# Mutating a minibinder against an ERCC4 domain protein

The target is an ERCC4 domain protein from Lunatimonas.

Target sequence: MENAVQITCDYRERPSGIPELLREKGCVVDTVRLFAGDYLVNQLLLVERKTAVDFTQSLVSHRLFNQCALLAKSRFRPVMILEGNPFQLPGKLSTEAIQGAIISVCTAWHIPVIRTDGPAHTVAMLYIIGKQQLASRPYSARLGRKPRRPIRQKAQFLQGLPDVGPVLAERLLEHFGCLSRVLLADQAALQDVPGLGAKKAIGIKRFLEDGIG

Starting binder sequence: SDEEDEKLLDELMDIFKGIVENYDDEKKSDEYIKKFADAVKNKGANDKVARLFVKSIATASSRDIIKLFIKMIKNMKDEEYKQKFLDQLDEVL

Backbone model:
Amino acid sequence: MENAVQITCDYRERPSGIPELLREKGCVVDTVRLFAGDYLVNQLLLVERKTAVDFTQSLVSHRLFNQCALLAKSRFRPVMILEGNPFQLPGKLSTEAIQGAIISVCTAWHIPVIRTDGPAHTVAMLYIIGKQQLASRPYSARLGRKPRRPIRQKAQFLQGLPDVGPVLAERLLEHFGCLSRVLLADQAALQDVPGLGAKKAIGIKRFLEDGIG
Amino acid sequence: SDEEDEKLLDELMDIFKGIVENYDDEKKSDEYIKKFADAVKNKGANDKVARLFVKSIATASSRDIIKLFIKMIKNMKDEEYKQKFLDQLDEVL
Repeated sequence: MENAVQITCDYRERPSGIPELLREKGCVVDTVRLFAGDYLVNQLLLVERKTAVDFTQSLVSHRLFNQCALLAKSRFRPVMILEGNPFQLPGKLSTEAIQGAIISVCTAWHIPVIRTDGPAHTVAMLYIIGKQQLASRPYSARLGRKPRRPIRQKAQFLQGLPDVGPVLAERLLEHFGCLSRVLLADQAALQDVPGLGAKKAIGIKRFLEDGIG
Repeated sequence: SDEEDEKLLDELMDIFKGIVENYDDEKKSDEYIKKFADAVKNKGANDKVARLFVKSIATASSRDIIKLFIKMIKNMKDEEYKQKFLDQLDEVL
């Protein structure tokens, strides 16, 4: 009994045909809107797919490194698949400019670049990545997704607030019951939470209320 | 329709990326926050669009992105839409 590779695809990838080819290989494909990247393999590796044309256009338009910055802000490890040969496109960019961009993606942004020849090769590569990840995972993870524990995910979200660690996040949830009540609480209510003094309560409220800036 | 929902979701995601790219520039980030709120209100983001947007940001983003996301929601002037996004946050997580 084998676990299937799980791949979350950005719905903007439908025209590539890759999501359907992944399904044909036996992957479980979920299609959503991703904040960054095009594919998330087994909830571990975030893949940005750049065709050779897309890569050179992003470089010419000065958007490539903004895209790298967004990938770096994901909690998942990023990789870029460069699909096709950017060195054989009709020449708006020198070889040195393309080489320099790939080096910067790899070395300045720490995003590995993997070359593929086209969509079918990209499908094969995504599948191999997925199978390798499943082979290295603990047994319980390979049997599929564990039931969600909503309180833990909510506690992880609250750790995005200033000076809120795991313990304080749990106390906030126990006291208020849900995320929306925490986010709407006034300073006095926040200070009712054990371990949450005036300094932290002021910091949280400033963060939540100074947003117009 | 699903096509209309995806178009609005794409627009909201692009605006939020503008906030992320310009967070150091208070004037520009405030302009993007207002643009987000206006798009939500004028185009009428339904519960599905709000859920999909919240899920995309809340489950996959770094702590810094989550901070910007929270601030954006809190600064929405329309209390009905602000509450809609907060309710979806509880449901998604």

All structures and binding effects described here are computed predictions, not laboratory measurements.

## Mutant 1

What does L93V do to the starting binder, our first baseline?

Result: Predicted affinity is essentially unchanged, so the baseline stays. At the binder's C-terminus, the smaller valine loses target F157 but still touches Q153, K154 and L179, adding a backbone hydrogen bond to K154.

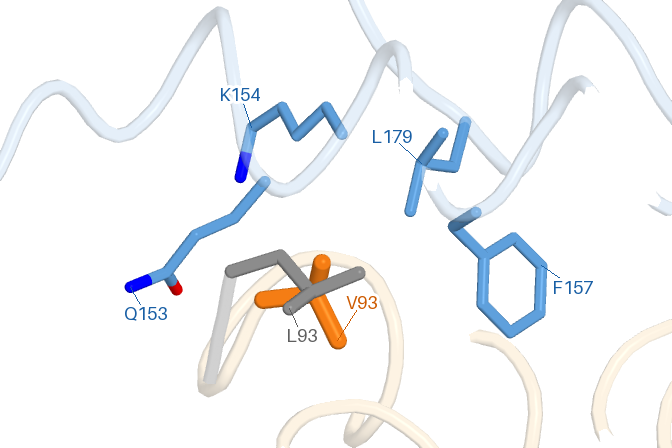
L93V, with the old side chain gray, the new one orange, and target Q153, K154, F157 and L179 blue. Throughout, dashed lines are the polar contacts of just the one model drawn; the discussion ignores those that don't recur across predictions.

## Mutant 2

How does E26S in helix 2 affect binding?

Result: The modelled interaction is about as strong as before, and the baseline stands. Serine gives up glutamate's contact with target G213, which therefore seems to contribute little.

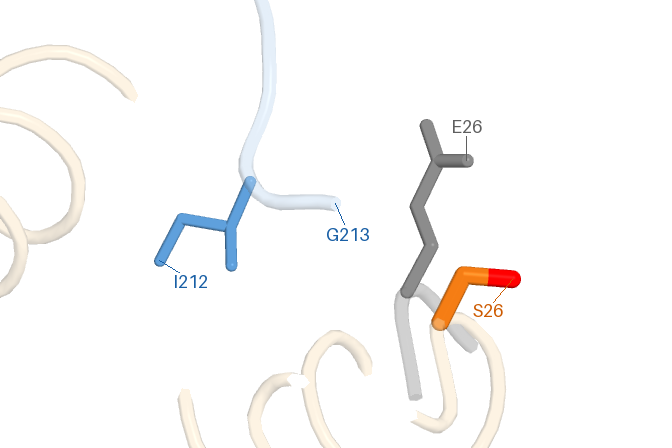
E26S beside target I212 and G213.

## Mutant 3

What happens when M13H, S56V and L93N are combined?

Result: Predicted affinity decreases sharply. In the baseline, binder M13 lies against target R33 and F35, binder S56 hydrogen-bonds to their backbone, and binder L93 meets target F157 and L179. The mutant cannot be placed reliably, so a polarity mismatch at these sites is only a possible explanation.

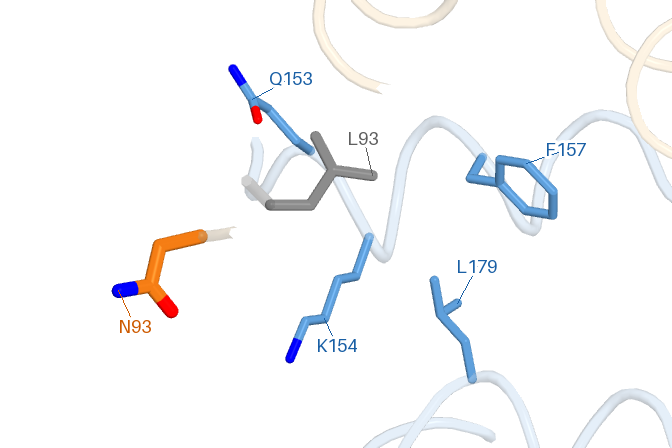
L93N with target Q153, K154, F157 and L179.

## Mutant 4

How does the binder fare with E6D, K17Q and N75D?

Result: It is predicted to bind far more weakly. The original glutamate pairs with target R14, while the lysine and asparagine hydrogen-bond to the target backbone at F35 and I212, respectively. No dependable complex emerges to show which change matters.

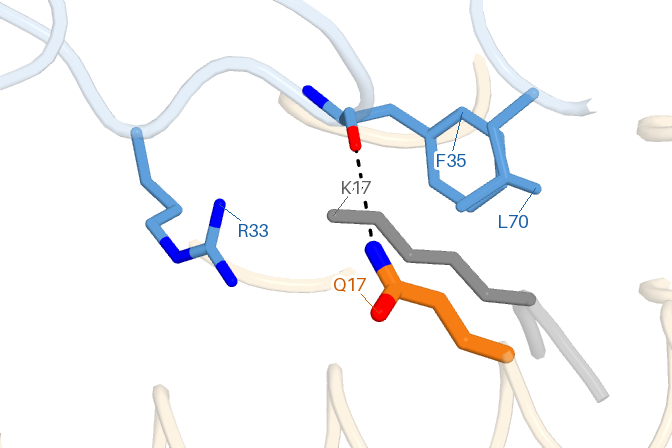
K17Q near target R33, F35 and L70.

## Mutant 5

What is the effect of D10Q alone?

Result: Binding becomes much less likely, by the model. The helix 1 aspartate hydrogen-bonds to target Y11 and forms salt bridges with R12 and R33. The mutant's placement is uncertain, but neutral glutamine cannot form those bridges, suggesting that negative charge matters here.

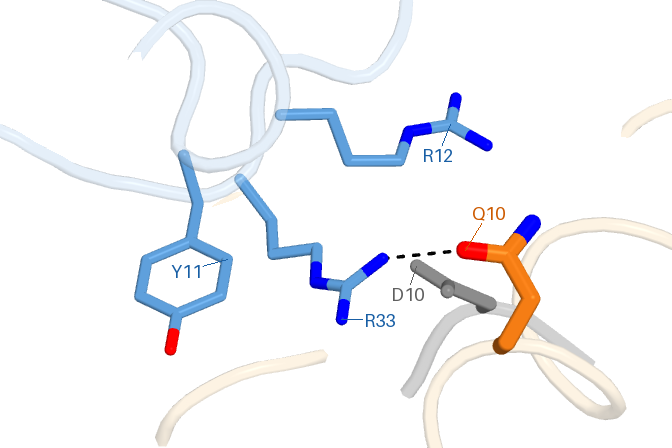
D10Q with target Y11, R12 and R33.

## Mutant 6

What do K74V, N75M and L89W do together?

Result: The modelled interaction gets weaker. Valine loses lysine's contacts with target L183 and L208, methionine drops the hydrogen bond to target I212, and tryptophan keeps target L179 but loses F157. Binder A58, F69 and L93 also leave that phenylalanine, so disturbed hydrophobic packing may contribute.

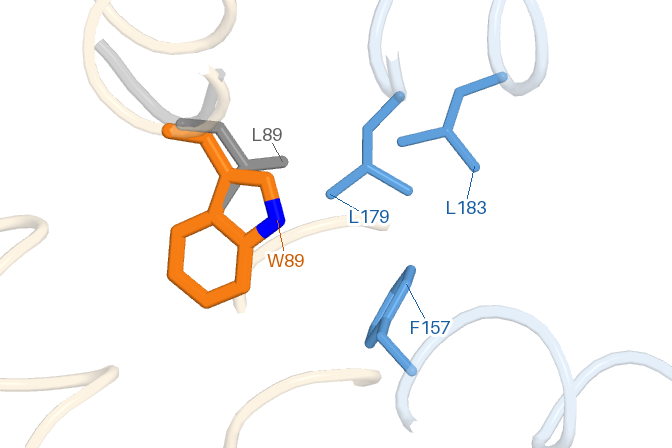
L89W beside target F157, L179 and L183.

## Mutant 7

How does Q83M in helix 5 compare with the baseline?

Result: Predicted affinity holds about level, and the mutation is not kept. Methionine rests against target L184, which glutamine only grazes, but the closer contact brings no evident benefit.

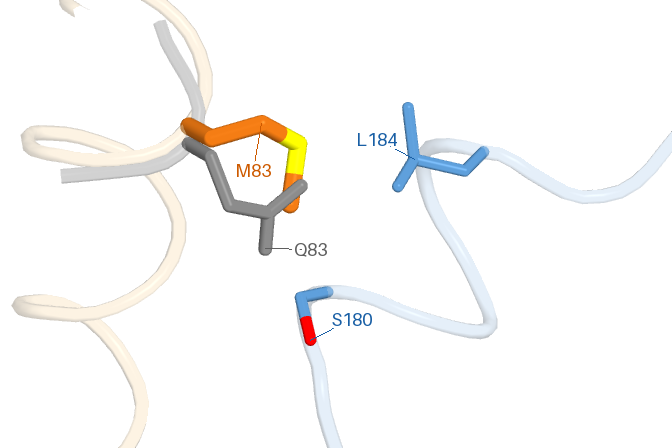
Q83M near target S180 and L184.

## Mutant 8

What follows from K71E, L89I and L93R?

Result: This mutant is predicted to bind much more weakly. Binder position 71 shifts from target F207 and D210 to I212. Both leucine replacements lose target F157, and arginine retains only backbone hydrogen bonds with target Q153 and K154. Reduced hydrophobic cover is a plausible cause, though no mutation is isolated.

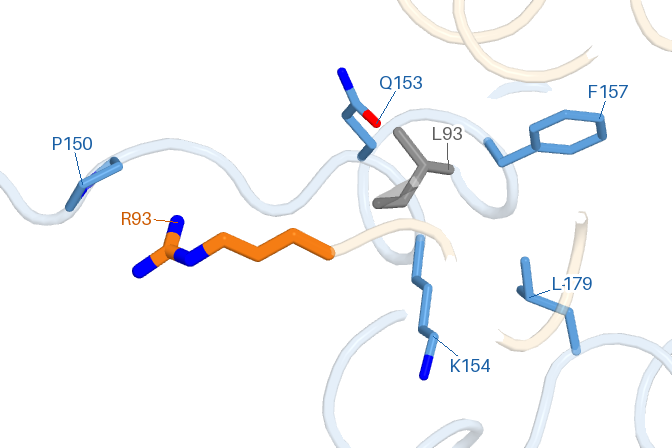
L93R with target P150, Q153, K154, F157 and L179.

## Mutant 9

What does E6N change in helix 1?

Result: Predicted affinity decreases. Asparagine preserves the contacts with target Y11 but loses the salt bridge to R14, and binder L9 slips off target Y11. The charge pair probably helps; mutant 4 keeps an acid here, but its other mutations obscure the comparison.

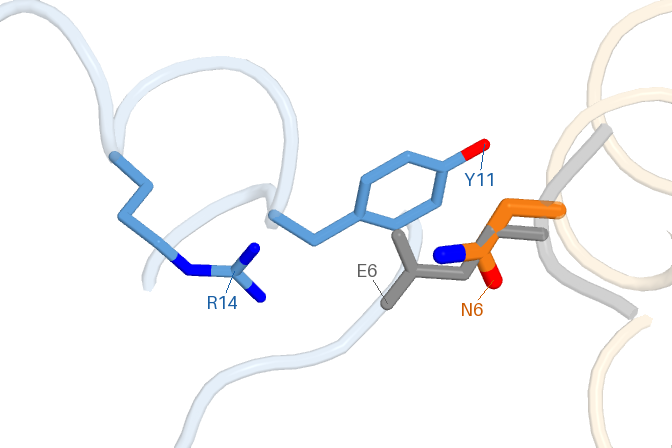
E6N beside target Y11 and R14.

## Mutant 10

How do D14Q, A58S and K67E affect the complex?

Result: The modelled interaction gets far weaker. Glutamine forfeits the salt bridge to target R12, and serine loses alanine's contact with target F157. Glutamate still touches target G160 and F207 despite the charge reversal. Backbone hydrogen bonds from binder T59 and S62 also disappear, leaving several possible causes.

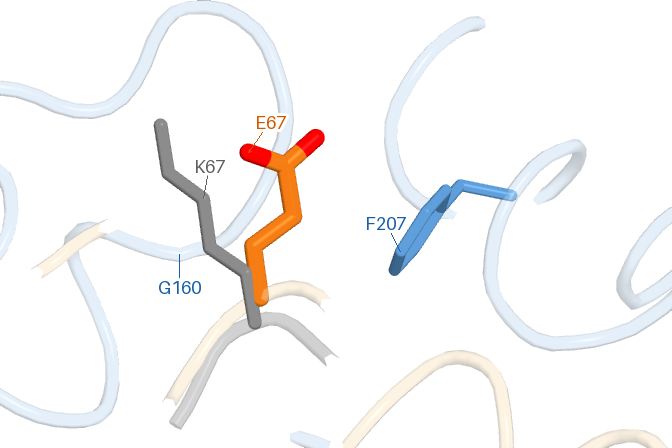
K67E with target G160 and F207.

## Mutant 11

What happens with T59I, I65D and N75D?

Result: By the model, this binder is far less likely to bind, and its position is unresolved. Binder I65 normally nestles against target F35 and K73, where burying a carboxylate could be costly. The other mutations might disturb hydrogen bonds to target R75 and I212.

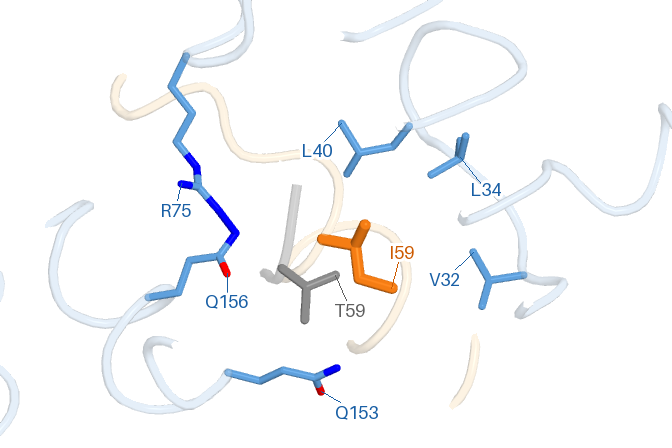
T59I among target V32, L34, L40, R75, Q153 and Q156.

## Mutant 12

What does K74M do in helix 4?

Result: Predicted affinity increases, making this the new baseline. Lysine's hydrogen bond to the target L183 backbone and its contact with L208 give way to methionine packing against L183. Binder S29 also gains target I212, and binder I70 gains target L161. A long nonpolar side chain seems to suit this leucine-rich surface, which the shorter valine of mutant 6 does not steadily reach.

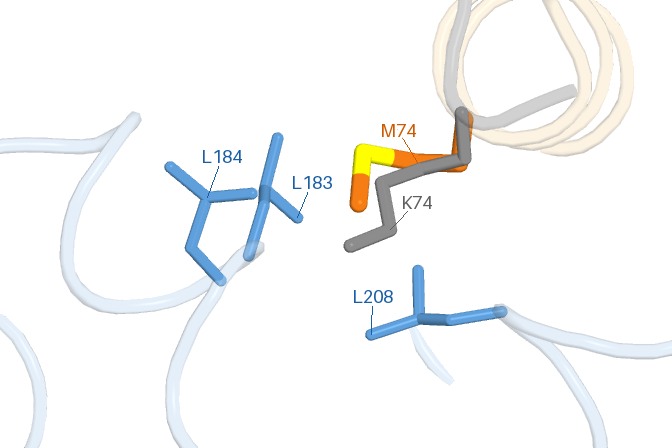
K74M near target L183, L184 and L208.

## Mutant 13

With K74M in place, what do L9V, F16H and I19V do?

Result: The binder is predicted to bind more weakly. Binder V9 keeps target R33 but loses Y11, histidine still meets target F35, and binder V19 loses a marginal contact with target I212. Smaller or more polar side chains may fit helix 1 less snugly against the target.

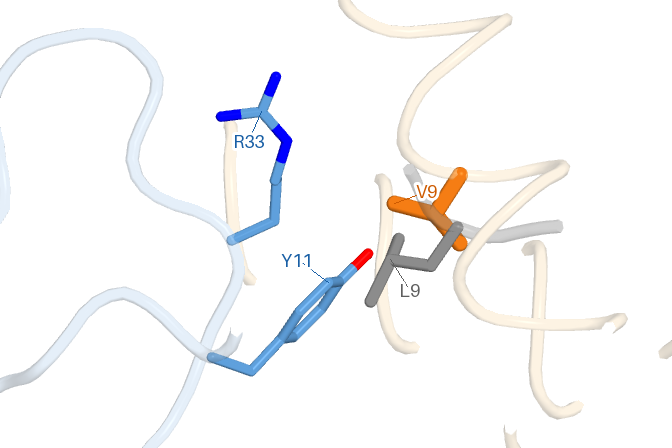
L9V beside target Y11 and R33.

## Mutant 14

How do E21W, S56E and A58E fare?

Result: Predicted affinity decreases steeply. Tryptophan settles against target N66, and binder E56 replaces a hydrogen bond to the target R33 backbone with a salt bridge to its side chain. However, binder E58 only skims target F157, and binder E6 and L9 lose target Y11. These losses may outweigh the gains.

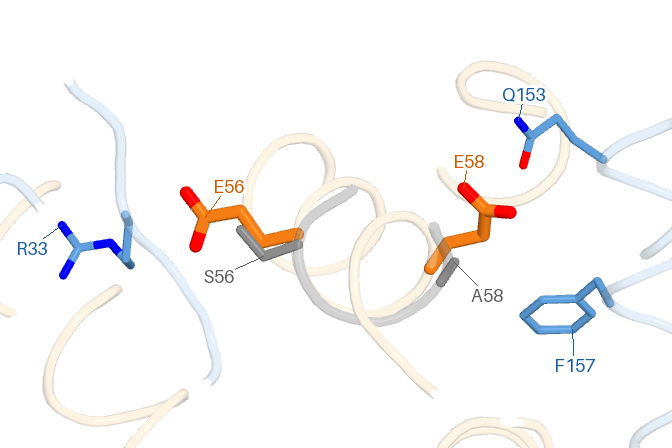
S56E and A58E with target R33, Q153 and F157.

## Mutant 15

What comes of combining E26R, S61G and N75L?

Result: The modelled interaction gets stronger, and all three enter the baseline. Arginine reaches target G211 and hydrogen-bonds to the I212 backbone, whereas the baseline's glutamate has no lasting contact. Leucine trades a hydrogen bond to target D210 for packing against D210 and G211, while binder position 61 stays peripheral. A better fit to the target's C-terminal tail may explain the shared gain.

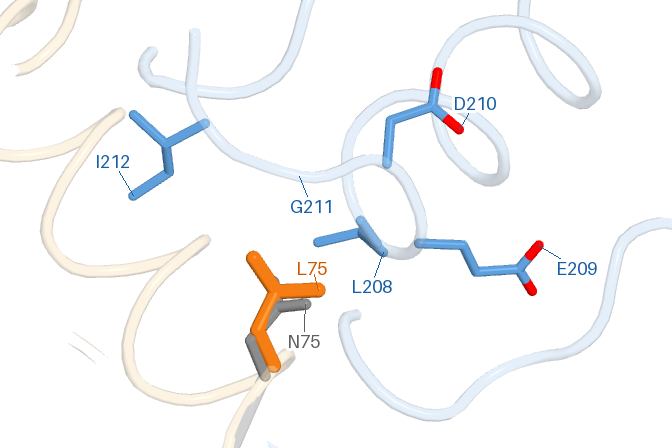
N75L alongside target L208, E209, D210, G211 and I212.

## Mutant 16

What is the effect of adding D2E, K17Y and L52G?

Result: The binder is predicted to bind more tightly and becomes the baseline. Binder K17 sits near the like charges of target R12 and R33. Tyrosine removes that charge, keeps target L70, lies against F35, and hydrogen-bonds to R33 and the F35 backbone. Binder E2 only brushes target R14, and position 52 stays off the interface. The contacts point toward tyrosine, but it is not tested alone.

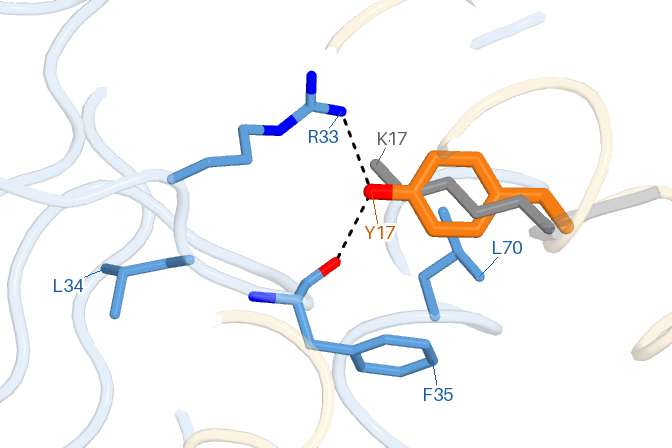
K17Y with target R33, L34, F35 and L70.

## Mutant 17

How does the binder respond to L9W, F16M and I19F?

Result: The modelled interaction gets much weaker. Phenylalanine gains packing against target I212, but tryptophan loses target Y11 and methionine loses target F35. The salt bridge from binder E6 to target R14 also breaks, suggesting that helix 1 is poorly seated.

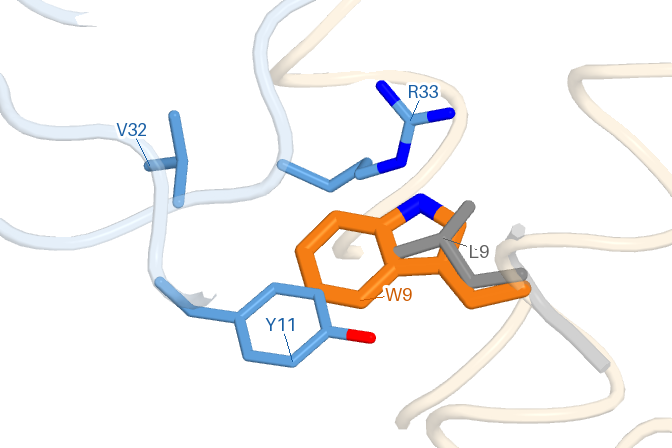
L9W near target Y11, V32 and R33.

## What this target wants from a binder

The best design is mutant 16, carrying D2E, K17Y, E26R, L52G, S61G, K74M and N75L. It is predicted to bind far more tightly than the starting binder.

Final sequence: SEEEDEKLLDELMDIFYGIVENYDDRKKSDEYIKKFADAVKNKGANDKVARGFVKSIATAGSRDIIKLFIKMIMLMKDEEYKQKFLDQLDEVL

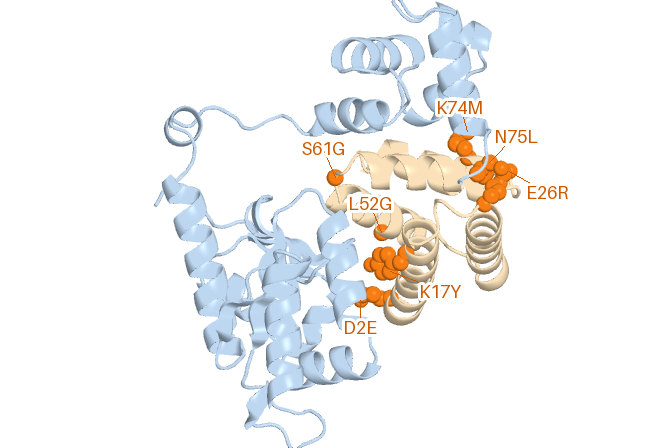
The final complex, with the target pale blue, the binder pale orange, and side chains that differ from the start as orange spheres.

Along binder helix 1, the predictions favor acidic E6 and especially D10, facing the target's arginines. Binder L9, M13, F16 and Y17 supply nonpolar and aromatic surfaces around target Y11, R33 and F35, although their support comes from combined mutations. Nearby, the binder's small S56 hydrogen-bonds to the target backbone, and its hydrophobic I65 covers target F35.

Around target F157, L179 and L183, the predictions favor hydrophobic side chains: binder I66, F69, I70, L89, leucine or valine at 93, and M74, the only gain traced to a single mutation. At the target's tail, binder R26 and L75 belong to a favored combination.

The predictions argue against neutralizing binder position 6 or 10. Less certainly, they also disfavor resizing L9 and F16, or placing charges at positions 58, 65 and 93.